The target is a membrane protein from Pasteurellaceae.

Target sequence: MPLFAKSAIDATLVEAAVRQLELQTSAEVRVYIEKNAELKGLAESANPIVTRAEQVFSQLEMEKTEANNGVLIYVALKQRSCAVIGDSGINRFVAADFWQGCCDVITAQAAQGNLTKGIIAALYLLAEKLSQHFPYQQDDVDELPNEVIIR

Starting nanobody, numbered sequentially along the chain: EVQLVESGGGVVQPGGSLRLSCAASGFTLGYYPMYWYRQAAGIERELIASIVTEQFIDYVDSVKGRFTISRDNSENTMYLQMNSLRAEDTGLYYCAKYDSGPLNKWPDRVEEGDVWGQGTLVTVSS

This is the structural model for those sequences.
Amino acid sequence: MPLFAKSAIDATLVEAAVRQLELQTSAEVRVYIEKNAELKGLAESANPIVTRAEQVFSQLEMEKTEANNGVLIYVALKQRSCAVIGDSGINRFVAADFWQGCCDVITAQAAQGNLTKGIIAALYLLAEKLSQHFPYQQDDVDELPNEVIIR
Amino acid sequence: EVQLVESGGGVVQPGGSLRLSCAASGFTLGYYPMYWYRQAAGIERELIASIVTEQFIDYVDSVKGRFTISRDNSENTMYLQMNSLRAEDTGLYYCAKYDSGPLNKWPDRVEEGDVWGQGTLVTVSS
């Protein structure tokens, strides 16, 4: 059988990168991967993938951090698309094109067959920016799980 | 609008050095993956170096140890330092920014629909 049966993503490497990010910042970052995006009822949305990512952000209760500093990396494998959702506490510290840059990091690497590498690179870009404005503090409570969710 | 302008090419002897620049406008260069490609006559364009973050830089084997990609965010400019140049390095050098478009979708294969500069010519000859 072809080697295409391998996973499109290495969750262990991604989870390690999330853990490294959490050592540098108090911001809460999660990675959520849908094999086939759940777009039911979203046909009229101008960007169904972004709308779906916003639903997932809410379903994971990521708006409930104290500093409003949650970030979701959402990937839809069948749709070959992503969205990066950052909460309101972050948006005043970044230029308008920051989130698009994070998405382009992921999609550029995915187009070369390196989706795992793309997600990890986006996490490094996030870590660099988030550590400046939400530095890690030793008494920080880990507010969100760091495991990659694949559905 | 998004624009990229390469400069710094020229004629150099084998073993020489050149520094290429890629000046960007219309976007924040430091937020995006950036690439250097080269194209020798009669050959398809070859990706030779990429920078995603300062800690996530890749090179094709043929240039590792000789070429260094970097960028200066205060000047919104990317660089390619080319040392120990060889005849096979002769070609037209392009910088590029990948553009996923408004839907953030990636293709089955790498596409060349991105923003490109006009290129800068590097000639290595004795």
């Amino acid at each position: 059988m072809p080697l295409f049966a391998k996973s499109a993503i290495d969750a262990t490497l991604v989870e390690a990168a999330v853990r490294q990010l959490e050592l540098q910042t108090s911001a809460e970052v999660r990675v959520y991967i849908e094999k086939n995006a759940e777009l039911k009822g979203l046909a009229e949305s101008a960007n169904p993938i972004v709308t779906r990512a916003e639903q997932v952000f809410s379903q994971l209760e990521m708006e409930k951090t104290e500093a409003n500093n949650g970030v979701l990396i959402y990937v839809a494998l069948k749709q070959r698309s992503c969205a990066v959702i950052g909460d309101s506490g972050i948006n005043r510290f970044v230029a308008a094109d920051f989130w698009q840059g994070c998405c382009d990091v992921i999609t550029a690497q995915a187009a070369q067959g390196n989706l795992t590498k793309g997600i990890i690179a986006a996490l490094y870009l996030l870590a660099e920016k988030l550590s400046q404005h939400f530095p890690y503090q030793q008494d920080d409570v880990d507010e969100l799980p760091n495991e990659v969710i694949i559905r | 609008e998004v624009q990229l302008v390469e400069s710094g090419g020229g004629v150099v002897q084998p073993g020489g050095s050149l520094r290429l620049s890629c000046a960007a406008s219309g976007f924040t260069l430091g937020y995006y993956p950036m690439y250097w490609y080269r194209q020798a006559a009669g050959i398809e364009r070859e990706l030779i170096a990429s920078i995603v973050t300062e800690q996530f830089i890749d090179y094709v084997d043929s240039v590792k140890g000789r070429f260094t990609i970097s960028r200066d965010n205060s000047e919104n400019t990317m660089y390619l330092q080319m040392n120990s140049l060889r005849a096979e390095d002769t070609g037209l050098y392009y910088c590029a920014k990948y553009d996923s478009g408004p839907l953030n979708k990636w293709p089955d294969r790498v596409e060349e629909g991105d923003v490109w500069g006009q290129g800068t010519l590097v000639t290595v000859s004795s």

Every structure and binding outcome described here is a computed prediction, and none comes from measurement.

The Y31L/P33Y variant is predicted to bind far worse than the starting design, which serves as the baseline. In the binder's CDR1, Tyr31 originally rests against target Ala95, Asp97 and Phe98 and hydrogen-bonds to the Ala95 backbone, while binder Pro33 sits on the target helix at Asp104, Val105 and Ala108. The variant cannot be placed reliably on the target, so its contacts are unknown and neither swap can be singled out.

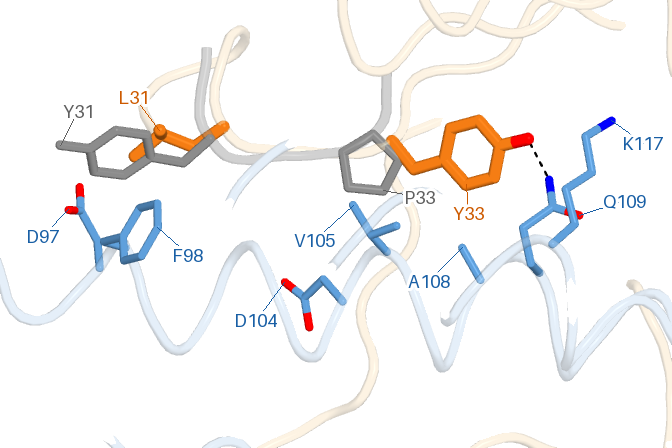
Y31L/P33Y near target Asp97, Phe98, Asp104, Val105 and Ala108, with old side chains in gray, new ones in orange and target residues in blue. Each close-up shows one of several predicted models, with close polar atoms joined by dashes; a bond that most other predictions lack is treated as absent in the text.

N104P/K105N, in CDR3, gives a large predicted loss. Binder Asn104 hydrogen-bonds to target Gln100 and to the strand backbone at target Cys82, whereas proline only grazes the strand. Proline has neither a backbone NH nor a polar side chain, which probably outweighs the contact that binder Asn105 makes with target Ser81.

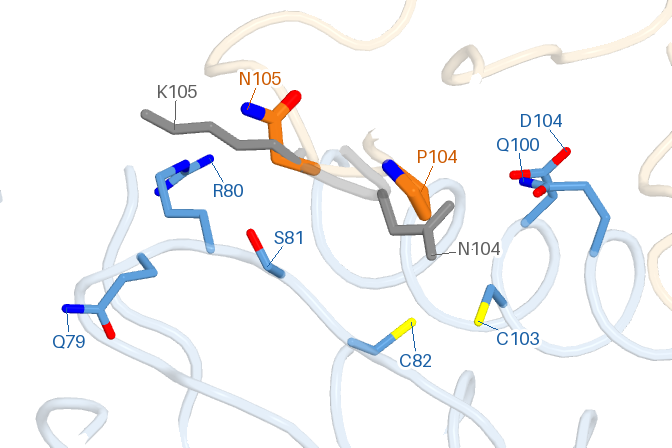
N104P/K105N beside target Arg80, Ser81, Cys82 and Gln100.

Y32V/P33I leaves predicted binding about the same and is not kept. Binder Val32 gives up the tyrosine's hydrogen bonds to target Asp97, and binder Ile33 retains only target Val105 of the proline's partners. New contacts elsewhere, with target Leu125, Glu128 and Lys129, may offset these losses.

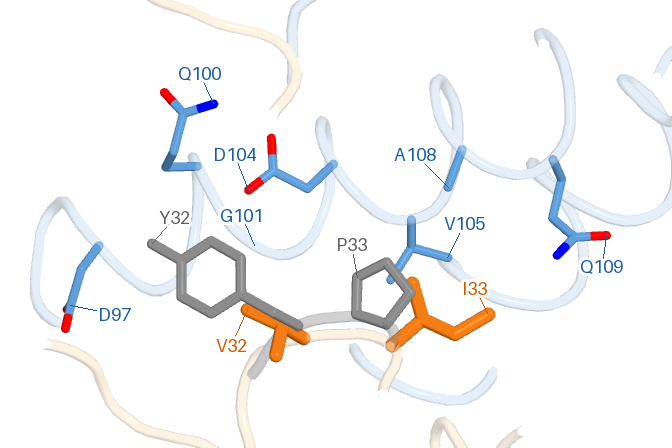
Y32V/P33I with target Asp97, Gly101, Asp104 and Val105.

For Y31R/D108Y, the predicted effect is negative. Binder Arg31 trades the ring's packing for a salt bridge to target Asp97, and binder Thr28 and Tyr32 lose hydrogen bonding to that same residue. In CDR3, Tyr108 lies against target Arg80 but cannot form the salt bridge that aspartate made. The new charge pair seems insufficient to repay the disruption at the two sites.

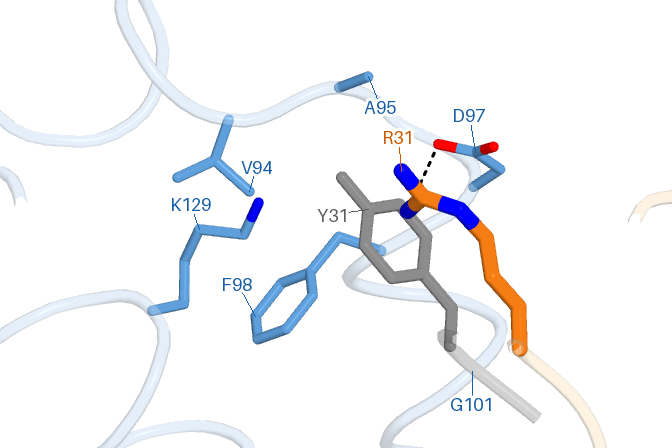
Y31R among target Ala95, Asp97, Phe98 and Lys129.

P33A/Y98S is expected to hurt binding. Binder Ala33 scarcely reaches the helix that proline covered. In CDR3, Tyr98 lies over target Thr107 and Ala108, while the much smaller serine contacts target Asp104 and bonds to its backbone. Both swaps take nonpolar surface off the same helix, a likely cost despite a new salt bridge between binder Arg71 and target Glu128.

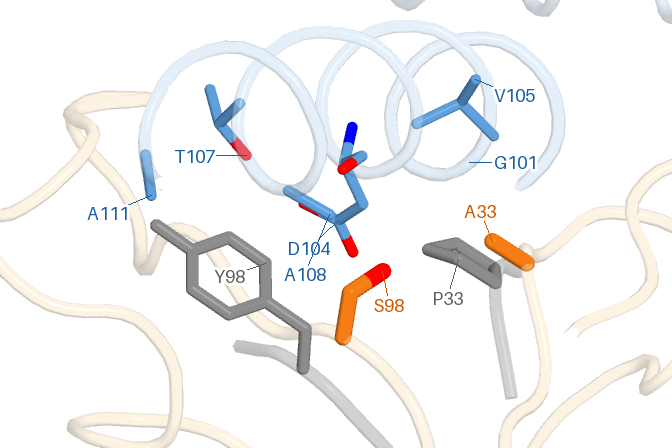
P33A/Y98S along target Asp104, Val105, Thr107 and Ala108.

Y98W/S100I is predicted to weaken binding greatly. Binder Trp98 keeps the contact with target Ala108 but loses Thr107. Binder Ile100 still meets target Thr107, but has no hydroxyl to replace the serine's hydrogen bonds with target Gln100 and Asp104. Binder Lys105 also comes close to the similarly charged target Arg80. Poorer ring fit, lost polar bonds and repulsion could all contribute.

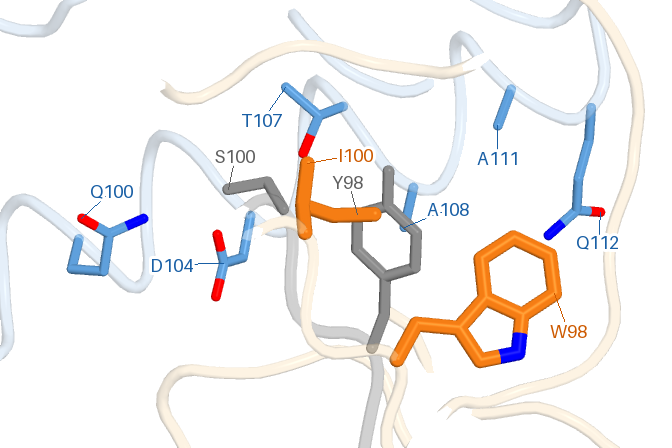
Y98W/S100I near target Gln100, Asp104, Thr107 and Ala108.

The Y31W/Y35M pair brings a predicted loss. Binder Trp31 stays against target Asp97 and Phe98 but loses the packing and hydrogen bond at Ala95. Binder Tyr35 only brushes target Ala108 and Gln112, and methionine there finds no lasting contact. Hydrogen bonds from binder Thr28 to target Asp97 and from binder Ser100 to target Gln100 also disappear, so the cost may extend beyond the swapped positions.

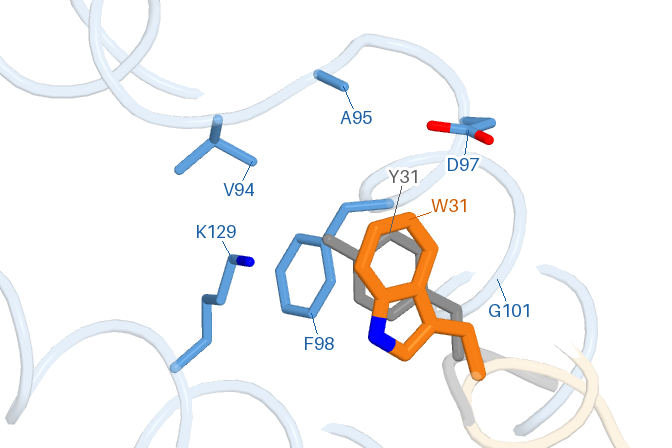
Y31W with target Ala95, Asp97, Phe98 and Lys129.

With Y98V alone, the nanobody is predicted to bind much worse. Valine still touches target Ala108 but no longer reaches Thr107. This single swap shows that binder position 98 matters in the model, and suggests that a short, branched side chain cannot cover the helix as a flat ring does, even when it is hydrophobic.

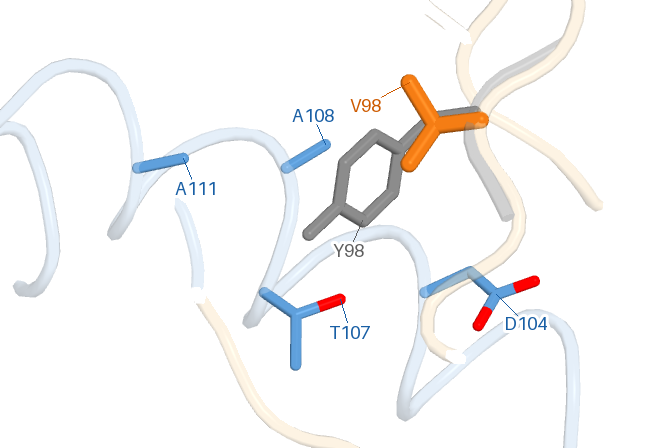
Y98V beside target Asp104, Thr107, Ala108 and Ala111.

D58N, in CDR2, has a negative predicted effect. Binder Asp58 forms a salt bridge with target Lys117, while asparagine holds no stable contact with the target. The two side chains are nearly the same size, so the charge is probably what counts.

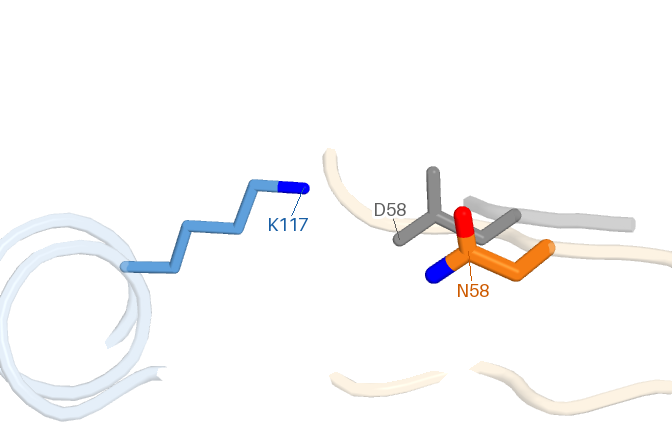
D58N and target Lys117.

P33A/K105I is predicted to weaken binding. Binder position 105 only skims target Gln79, Arg80 and Ser81, whether it holds lysine or isoleucine. Binder Ala33 again loses the proline's close fit against target Asp104, Val105 and Ala108, making it the likelier cause, although the variant does not separate the swaps.

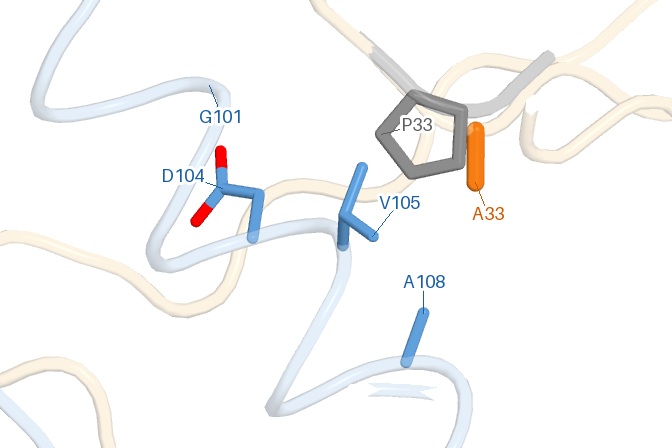
P33A near target Asp104, Val105 and Ala108.

W106D is expected to hurt binding severely. Binder Trp106 spans target strand residues Val75, Arg80 and Ser81 and helix residues Thr107, Ala110, Ala111 and Leu115, with its backbone hydrogen-bonded to Arg80. No dependable binding arrangement emerges for the variant. A small, charged side chain is presumably a poor match for this broad, largely nonpolar site, even with an arginine nearby.

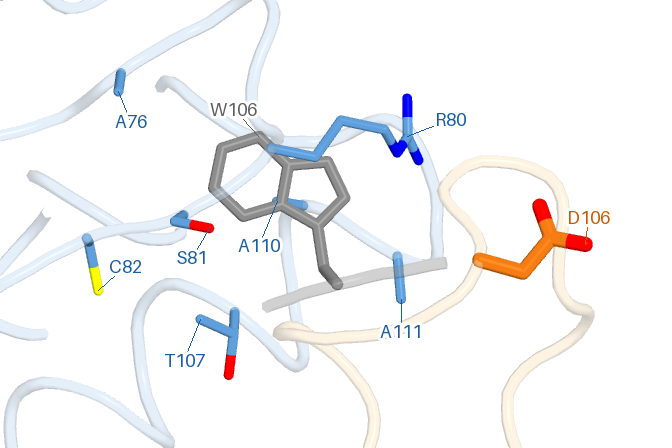
W106D, with the variant laid onto the baseline's pose, among target Arg80, Ser81, Thr107, Ala110 and Ala111.

Y32H gives a large predicted gain and becomes the baseline. Like tyrosine, binder His32 lies against target Asp97, Gln100 and Gly101 and hydrogen-bonds to the Asp97 side chain. It gives up the bond to that residue's backbone but adds one to target Asp104. The compact ring, with its two nitrogens, appears well suited to bridging these carboxylates. Further contacts with target Lys129, Gln109 and Ser81 appear elsewhere and may add to the gain.

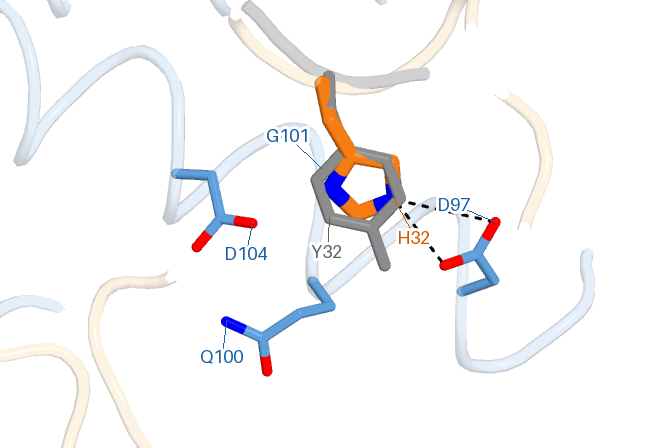
Y32H with target Asp97, Gln100, Gly101 and Asp104.

Y98N, made on the His32 baseline, is predicted to bind worse. Here binder Tyr98 covers target Asp104, Thr107 and Ala108 and hydrogen-bonds to Thr107. Asparagine makes only glancing contact with the helix, consistent with a need for the ring's reach and flat surface.

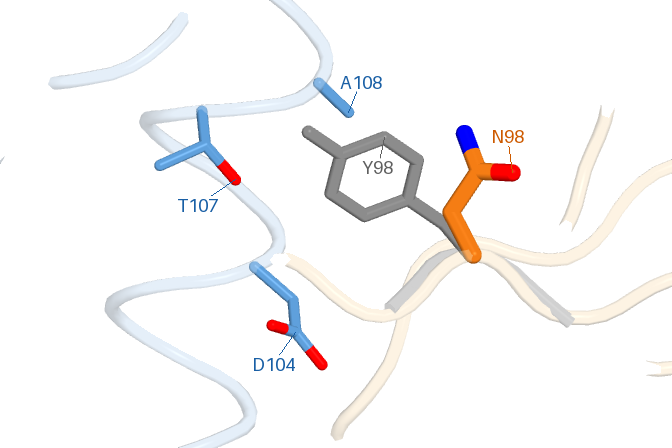
Y98N near target Asp104, Thr107 and Ala108.

For P33V, the predicted effect is strongly negative. Valine keeps target Val105 but loses Asp104 and Ala108, and binder His32, Val52 and Thr53 lose packing as well. Proline may both fit the helix and hold CDR1 in shape. The similar isoleucine was tolerated alongside Val32, however, so the penalty may depend on the neighboring binder residue.

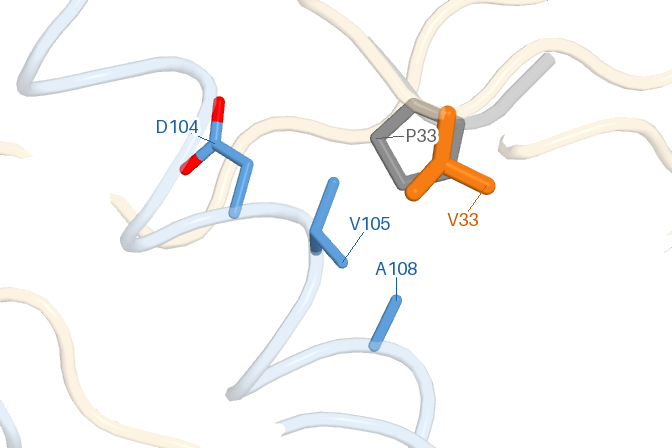
P33V beside target Asp104, Val105 and Ala108.

Y31V/D108S results in a predicted loss. Binder Val31 stays on target Asp97 and Phe98 but lacks the packing and hydrogen bond that tyrosine makes with target Lys129 in this baseline. Binder Ser108 forfeits the salt bridge to target Arg80, which also loses its bond to the backbone of binder Pro107. Either swap could account for the result.

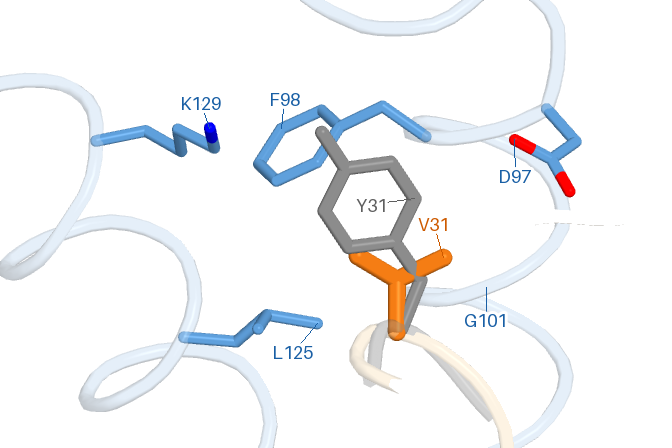
Y31V among target Asp97, Phe98, Leu125 and Lys129.

T53V/Y98F is predicted to strengthen binding, and both swaps join the baseline. In CDR2, Val53 meets target Ala121 and Leu125 just as threonine did, with a methyl in place of a hydroxyl. Binder Phe98 keeps the ring on target Asp104, Thr107 and Ala108 without the hydrogen bond to Thr107, and binder Tyr31 moves its hydrogen bond from target Lys129 to the Ala95 backbone. Burying fewer hydroxyls against nonpolar surface may explain the gain, but neither swap can be credited alone.

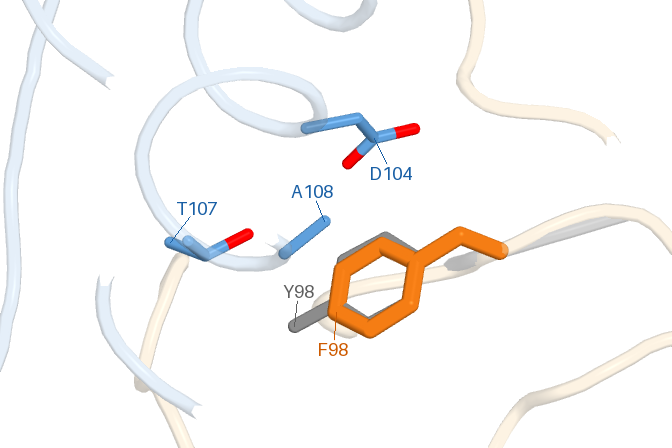
Y98F with target Asp104, Thr107 and Ala108.

D99N/W106L is expected to hurt binding relative to this baseline. Binder Asp99 has only marginal contact with target Asp104, and asparagine has no steady contact. Binder Leu106 merely grazes target Arg80, giving up the tryptophan's broad packing and backbone bonds. Binder Lys97 also loses a salt bridge to target Asp104, and binder Phe98 loses part of its hold on the helix. The missing indole is the likelier cause, suggesting that this site needs size as well as hydrophobicity.

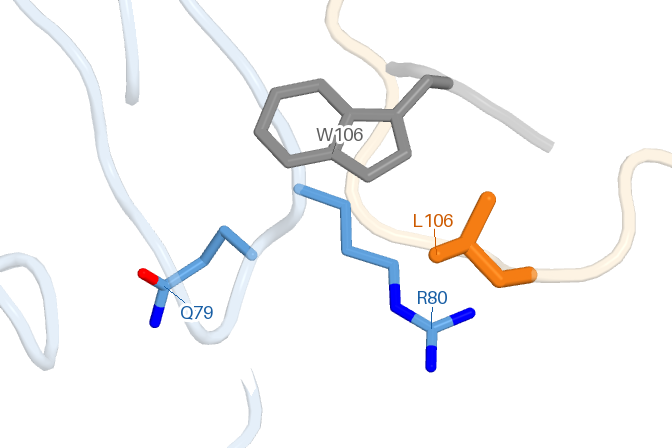
W106L, with the old binder laid onto the new pose, near target Gln79 and Arg80.

The best design overall carries Y32H/T53V/Y98F. It is predicted to bind far better than the starting nanobody, and its interface is modelled with confidence.

Final sequence: EVQLVESGGGVVQPGGSLRLSCAASGFTLGYHPMYWYRQAAGIERELIASIVVEQFIDYVDSVKGRFTISRDNSENTMYLQMNSLRAEDTGLYYCAKFDSGPLNKWPDRVEEGDVWGQGTLVTVSS

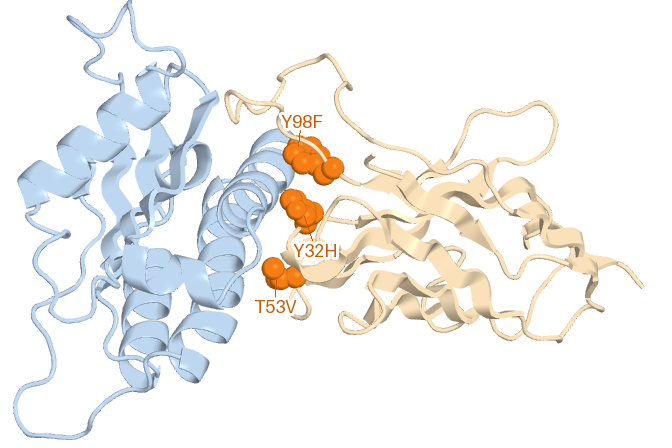
The whole final complex, with the target in pale blue, the binder in pale orange and the Y32H/T53V/Y98F side chains as orange spheres.

The predictions favor a binder that covers the target helix from Gln100 to Ala111 while CDR3 grips the adjacent strand. On the helix side, they favor histidine at binder position 32 to bridge target Asp97 and Asp104, proline beside it at 33, and a six-membered aromatic ring at 98 over target Thr107 and Ala108, where a hydroxyl appears dispensable. Between helix and strand, they favor the large indole of binder Trp106. In CDR2, they favor a negative charge at 58 opposite target Lys117.

Evidence from paired swaps is less direct. It supports binder Tyr31 near target Ala95 and Lys129, binder Ser100 for hydrogen bonds to target Gln100 and Asp104, and binder Asn104 for pairing with the backbone of target Cys82. It is also consistent with a nonpolar binder Val53 against target Ala121 and Leu125, and with keeping binder Asp108, although its salt bridge to target Arg80 is not among the final contacts.

The predictions disfavor small or charged replacements for binder Trp106, short side chains at 98, neutralizing 58 and valine at 33 next to His32. With less certainty, they also disfavor alanine at 33, proline at 104 and a nonpolar side chain at 100.